User: The target is ATP synthase subunit delta from Gemmatimonas aurantiaca.

Target sequence: MAAGVQGESVARNYAEALLVLARKADDAEGWGALLRQVADAINNDVNLSRFLESPRIAAEQKSVVLSKALGDKVPHLFLRFLQQLVKNRRQMLIPAIATEYETLRDAASGIVHARVTVARETGDEEAKMIAERLSKATGKTVVPHFAVDPSILGGVVVRVGDTVMDGSLRRKLGMLRRRMGGTRA

Starting binder: SIVRDLRRLARRYKRGGPEFKRALRDLLIRYFGDGDDRDDAILLYLSVLDDFENMTFEEVIRKYFPDED

Folding the sequences together gives this model.
Amino acid sequence: MAAGVQGESVARNYAEALLVLARKADDAEGWGALLRQVADAINNDVNLSRFLESPRIAAEQKSVVLSKALGDKVPHLFLRFLQQLVKNRRQMLIPAIATEYETLRDAASGIVHARVTVARETGDEEAKMIAERLSKATGKTVVPHFAVDPSILGGVVVRVGDTVMDGSLRRKLGMLRRRMGGTRA
Amino acid sequence: SIVRDLRRLARRYKRGGPEFKRALRDLLIRYFGDGDDRDDAILLYLSVLDDFENMTFEEVIRKYFPDED
């Protein structure tokens, strides 16, 4: 019998806790934006990434640098959260934590993100129509993220959430696309 | 006591599962999260949860709650 090798998602644990703190501050949107900015800095600044990752630099030094860089610009509790990540040696998870946080925040607000792959670029009106149809079909506010993949055999591929494919949603959109693009009565 | 309640959690729920995590968080908030201390209790919860990944129950108790029997 194979034992499970995947541990629990540590990033999700931190995102859940941050959302609790951010909702207490009544600023779940703002704290998410702050976290995303830190995540982007880590991904885009190799010196910062190497500094934070280095096992030769004490966690206290990493915390002092974060305090100096961010102390006046972010809520104190947000800074404490980042410093706790450093103390726990989880600071390199910040990009993953930001992604989990955004998903949790949007789910609590009735917002879902859909990845919509199309064979060719959609215009603004077409994009609005797809978003309205997805929102009507799901009963939620859908934020579509369009990508172009000319290699699909036509039609539209819709992915809602990270791991769930809604077959009825895909079928409805597929049927609509066929009727719009190829059906002549 | 908190140690007794923690032992009950550890016996009742699979360590690392969603029920264990929620119960641990709620317990730490209940014991330490009165008033302005709630934020500190949430930060404590993250540290305790991480250490449960790498330590025995008794090691965690010794680290965070010495003399709490």
């Amino acid at each position: 019998m194979a034992a499970g090798v995947q541990g629990e998602s540590v990033a999700r644990n931190y995102a859940e806790a941050l959302l609790v703190l951010a909702r207490k501050a009544d600023d779940a949107e703002g704290w998410g934006a702050l976290l995303r900015q830190v995540a982007d800095a880590i991904n885009n600044d190799v010196n910062l990434s190497r500094f934070l990752e280095s096992p030769r630099i004490a966690a206290e030094q990493k915390s002092v640098v974060l305090s100096k860089a961010l102390g006046d610009k972010v809520p104190h509790l947000f800074l404490r959260f980042l410093q706790q990540l450093v103390k726990n040696r989880r600071q390199m998870l910040i990009p993953a934590i930001a992604t989990e946080y955004e998903t949790l925040r949007d789910a609590a607000s009735g917002i879902v993100h859909a990845r919509v792959t199309v064979a060719r670029e959609t215009g603004d009106e077409e994009a609005k129509m797809i978003a309205e149809r997805l929102s009507k079909a799901t009963g939620k506010t859908v934020v579509p993220h369009f990508a172009v993949d000319p290699s699909i055999l036509g039609g539209v591929v819709v992915r809602v959430g990270d791991t769930v494919m809604d077959g009825s949603l895909r079928r409805k959109l597929g049927m609509l696309r066929r009727r719009m693009g190829g059906t002549r009565a | 006591s908190i140690v007794r309640d923690l032992r009950r959690l550890a016996r009742r729920y699979k360590r690392g599962g969603p029920e264990f995590k929620r119960a641990l968080r709620d317990l730490l908030i209940r014991y330490f999260g009165d008033g302005d201390d709630r934020d500190d209790a949430i930060l404590l919860y993250l540290s305790v949860l991480d250490d449960f990944e790498n330590m025995t129950f008794e090691e965690v108790i010794r680290k965070y709650f010495p003399d709490e029997d």

Reply: Every structure and outcome here comes from computed predictions of the interface, not from measurement.

User: What does I42L do in the binder's third helix?

Reply: Predicted binding is essentially unchanged, so the starting binder remains the template, the design on which the next step builds. I42 rests against target L21. The leucine variant cannot be placed reliably on the target, so its contacts are unknown.

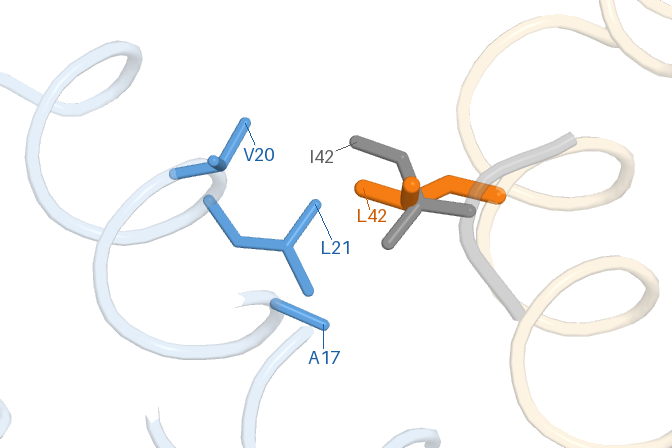
I42L is shown with the old side chain in gray, the new one in orange, and target A17, V20 and L21 in blue. These views use one predicted model apiece and draw its polar contacts as dashes; the text goes by what most predictions agree on, which may be fewer bonds.

User: What about L43F+E53Q, in the same helix?

Reply: This pair is predicted to boost binding and becomes the template. L43 lies against target R80 and Q84; F43 keeps both and also reaches L21 and F81. E53 has no stable partner, whereas Q53 hydrogen-bonds to target Q6. The larger ring plausibly fills a hydrophobic patch more fully, but either mutation could account for the gain.

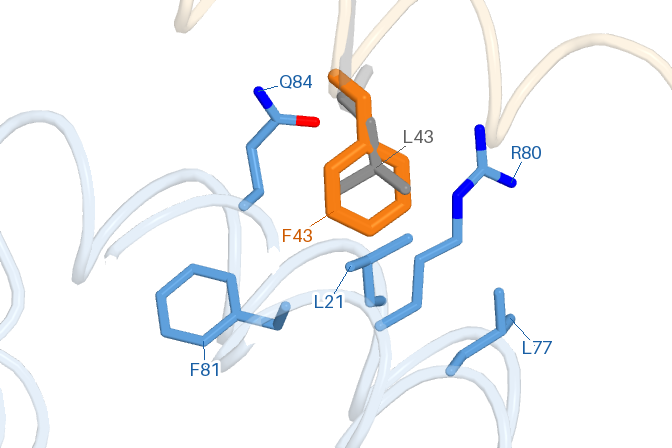
L43F is shown with target L21, L77, R80, F81 and Q84.

User: How does I42L fare on this template?

Reply: Now predicted binding is improved, and the mutation is kept. I42 touches target V20 and L21, and L42 adds A17. Binder S47 also gains a hydrogen bond to target N88. Leucine branches farther from the backbone, which may suit this nonpolar surface, though its earlier neutral result suggests the benefit depends on the surrounding residues.

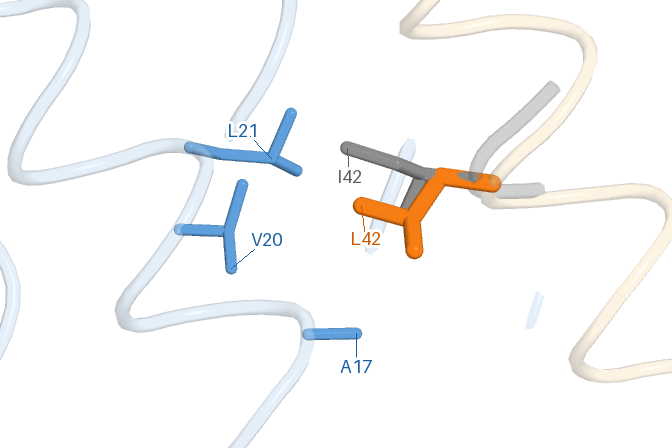
I42L appears beside target A17, V20 and L21.

User: And D50S+Q53W, farther along that helix?

Reply: The result is expected to be a much weaker binder, so the template stays. D50 lies against target Y14, hydrogen-bonds to it and forms a salt bridge with R90, while Q53 only grazes target V10 and R90. The variant has no dependable placement. Losing the charge or adding a bulky indole could be responsible, and this step cannot separate them.

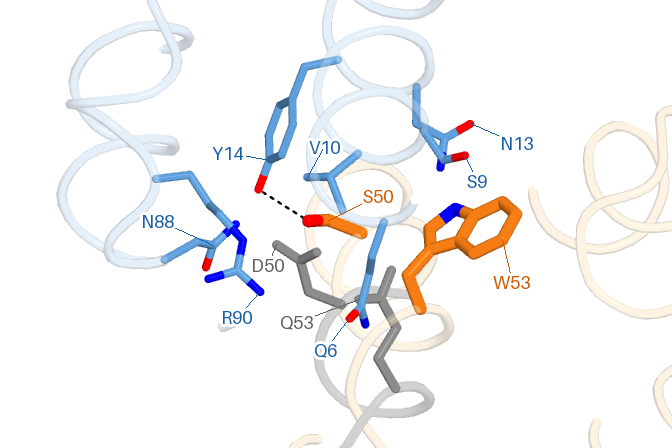
D50S+Q53W is shown with target Q6, S9, V10, N13, Y14, N88 and R90.

User: What happens with D39I+D40E, early in the third helix?

Reply: Predicted binding is reduced, and neither mutation is kept. D39 touches target L21 and L77 and forms a salt bridge with K24. I39 touches the same residues but cannot pair with the lysine's charge. E40 preserves the bridge from D40 to target R80. The lost charge at 39 is a plausible cause, though not isolated here. New links from binder D36 to target K24 and binder Q53 to target Q6 apparently do not compensate.

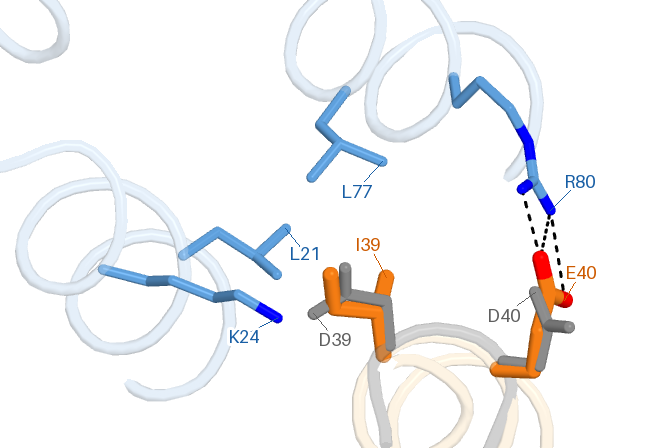
D39I+D40E appears with target L21, K24, L77 and R80.

User: What does D40Q do?

Reply: It leaves predicted binding about the same, and the template keeps D40. The salt bridge to target R80 disappears, and neutral Q40 finds no lasting partner. Meanwhile, binder K21 settles against target N13, and binder Q53 against target V5. Either the bridge contributes little or these contacts offset its loss.

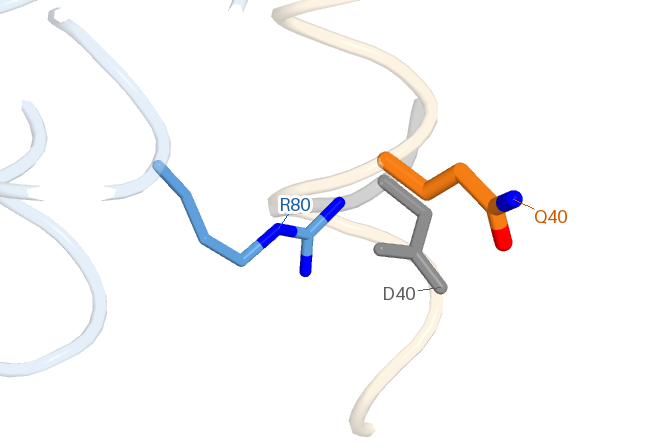
D40Q is shown beside target R80.

User: How about D39Y?

Reply: This mutation is predicted to diminish binding and is dropped. Tyrosine touches target L21, K24 and L77 but gives up aspartate's salt bridge to K24, and binder D50 loses its packing against target Y14. As with isoleucine, extra nonpolar surface seems a poor trade for the negative charge.

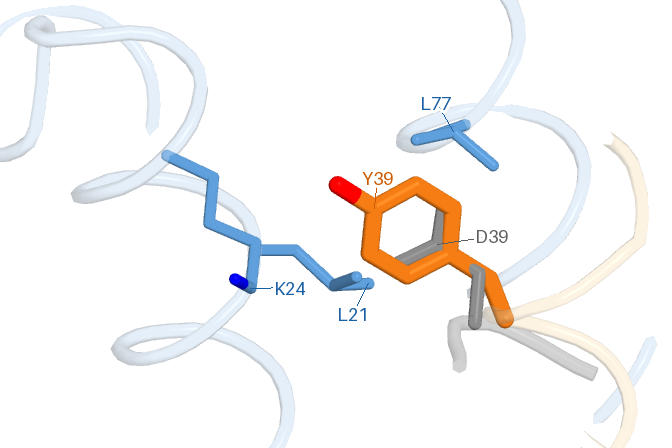
D39Y appears with target L21, K24 and L77.

User: What follows from S47Y, midway along the helix?

Reply: Predicted binding is sharply reduced, so serine stays. S47 hydrogen-bonds to target Q84 and N88, whereas the tyrosine variant has no trustworthy bound arrangement. Tyrosine also carries a hydroxyl, but its ring probably holds that group too far out and crowds a closely fitting polar site.

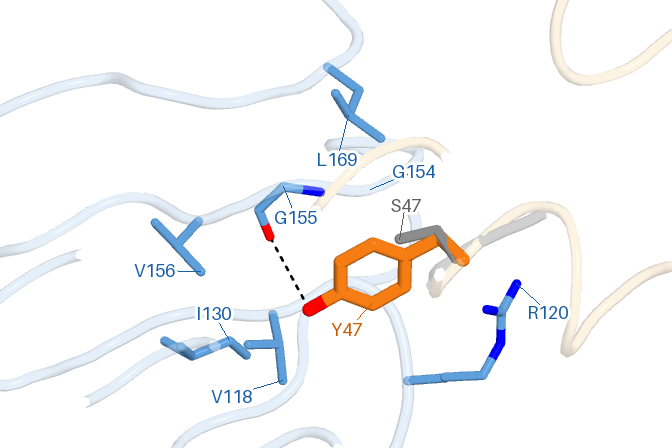
S47Y is shown with the old binder laid onto the new pose, alongside target V118, R120, I130, G154, G155, V156 and L169.

User: And its neighbor, L46F?

Reply: This variant is expected to be a stronger binder and becomes the template. L46 contacts target Y14 and A17, while F46 contacts A17 and L21. Binder L42 in turn loses touch with target A17 and L21. The ring may cover that hydrophobic patch better than the leucines do, so fit could matter more than the length of the contact list.

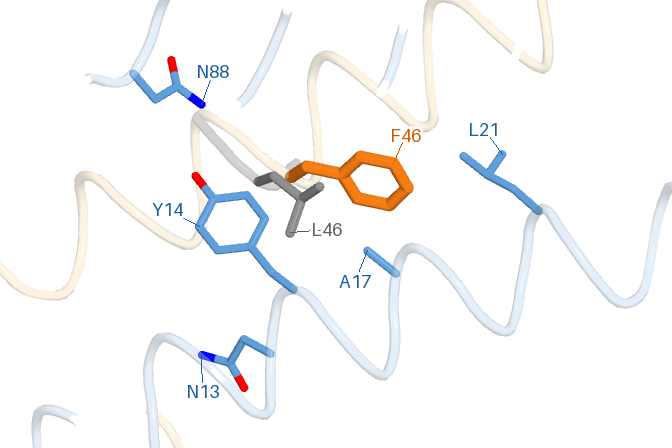
L46F is shown among target N13, Y14, A17, L21 and N88.

User: What does D39Y+D50Q give?

Reply: The pair is predicted to diminish binding greatly and is discarded. In the template, D39 bridges to target K24 and touches L77, while D50 bridges to target R90 and hydrogen-bonds to Y14. With both charges removed, no reliable pose emerges. D39Y alone costs less on an earlier template, which suggests that D50Q adds to the damage.

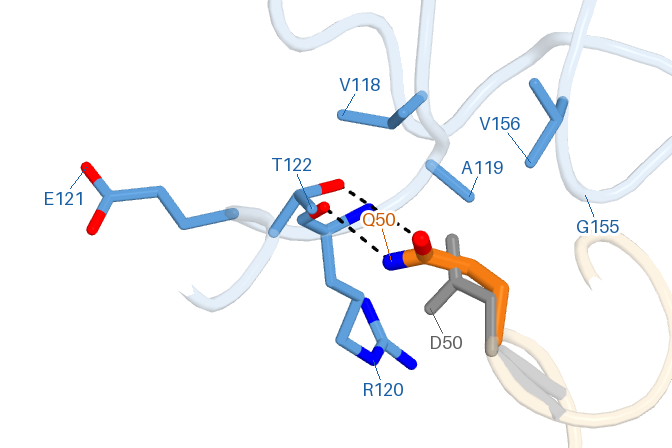
D50Q is shown with the old binder laid onto the new pose, alongside target V118, A119, R120, E121, T122, G155 and V156.

User: What about R38E+D69L?

Reply: Predicted binding is slightly improved, and both mutations join the template. R38, in the third helix, has no consistent target contact, but E38 forms a salt bridge with target K24. Position 69, in the binder's terminal loop, makes no steady contact as either residue. Reversing the charge near a lysine is the likelier explanation, although neither mutation is tested alone.

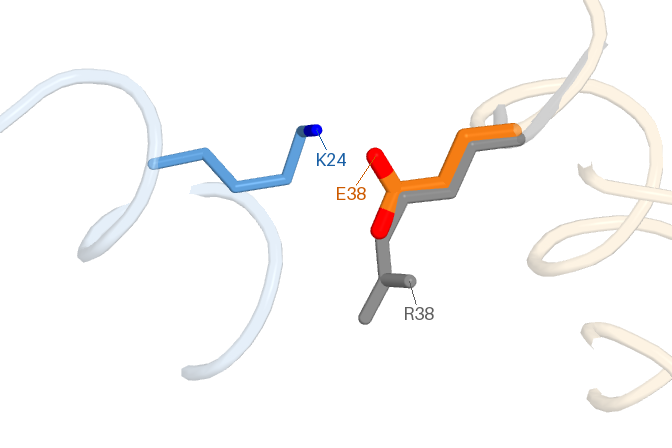
R38E appears beside target K24.

User: What happens with F46L?

Reply: Restoring leucine is expected to give a weaker binder, so F46 stays. Both side chains touch target A17, but leucine trades target L21 for Y14, and binder D50 no longer nestles against Y14. Binder K14, G16 and K21 gain contacts with target Q6, E8 and G7, respectively, without making up the difference. This agrees with the earlier preference for phenylalanine here.

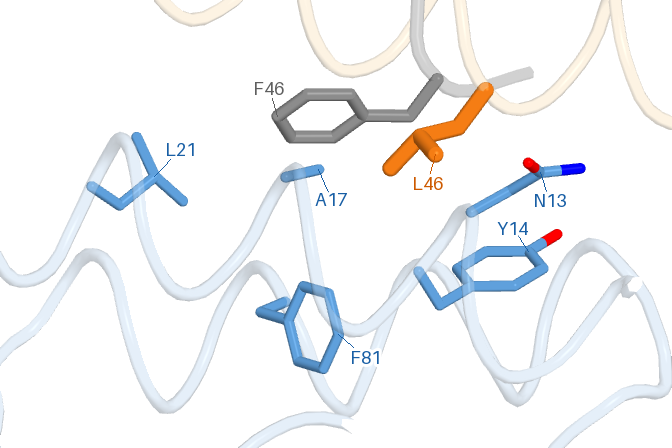
F46L is shown with target N13, Y14, A17, L21 and F81.

User: How does F43Y compare with the template?

Reply: Its predicted binding is greatly reduced, and F43 is retained. Y43 keeps phenylalanine's contacts with target L21, R80, F81 and Q84, adds L77 and hydrogen-bonds to the L77 backbone. Binder F46 shifts from target L21 toward Y14, F81 and Q84. These contacts do not explain so large a loss. Burying a hydroxyl or displacing F46 might be costly, but that is conjecture.

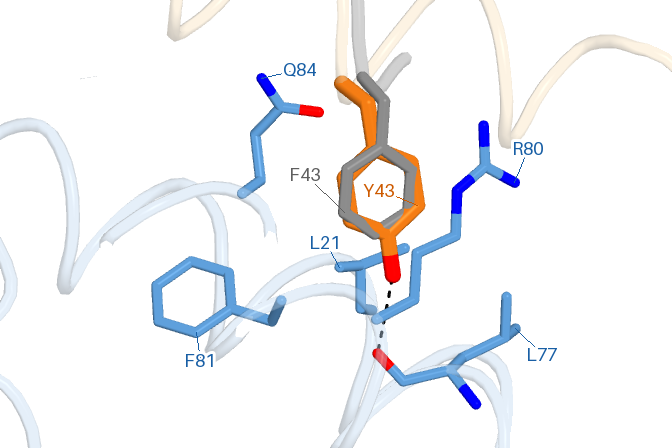
F43Y appears among target L21, L77, R80, F81 and Q84.

User: And N54Y, late in the third helix?

Reply: Predicted binding is about unchanged, and the template stays. N54 only brushes target R90, and Y54 merely skims Q6 and R90, while binder Q53 gains a hydrogen bond to target S9. Position 54 seems to lie at the rim, where a large ring is tolerated but adds little.

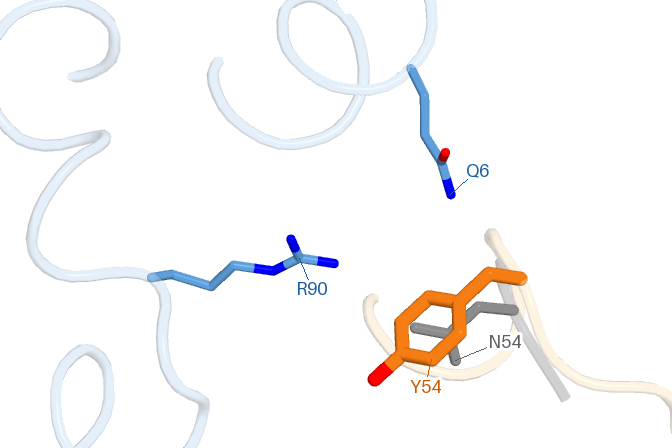
N54Y is shown with target Q6 and R90.

User: Which design comes out best overall?

Reply: The one carrying R38E+I42L+L43F+L46F+E53Q+D69L. It is expected to be a much stronger binder than the start, with moderate confidence in its modelled interface.

Its sequence: SIVRDLRRLARRYKRGGPEFKRALRDLLIRYFGDGDDEDDALFLYFSVLDDFQNMTFEEVIRKYFPDEL

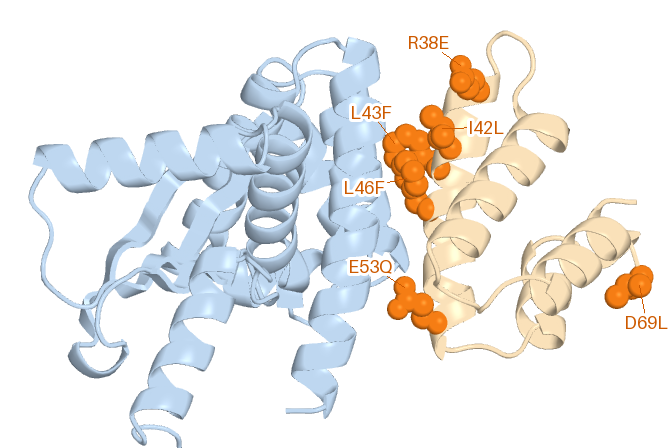
The whole final complex shows the target in pale blue, the binder in pale orange and side chains that differ from the start as orange spheres.

User: What does this target want from a binder?

Reply: The predictions favor a helix with a hydrophobic center and acidic flanks. In the center, binder F43 meets target L21, R80, F81 and Q84, binder F46 covers target A17 and L21, and binder L42 rests on target V20. Beside them, a small polar side chain, S47, hydrogen-bonds to target Q84 and N88.

On one flank, binder E38 and D39 pair with target K24; on the other, binder D50 engages target Y14 and R90. The bridge from binder D40 to target R80 appears more dispensable. Binder K21 contacts target N13 and E16, and binder L49 also touches N13, but neither position is tested.

The predictions argue against tyrosine at binder positions 39, 43 or 47, against leucine in place of F46, and against removing the negative charge at 39 or 50, though the evidence at 50 comes only from paired mutations.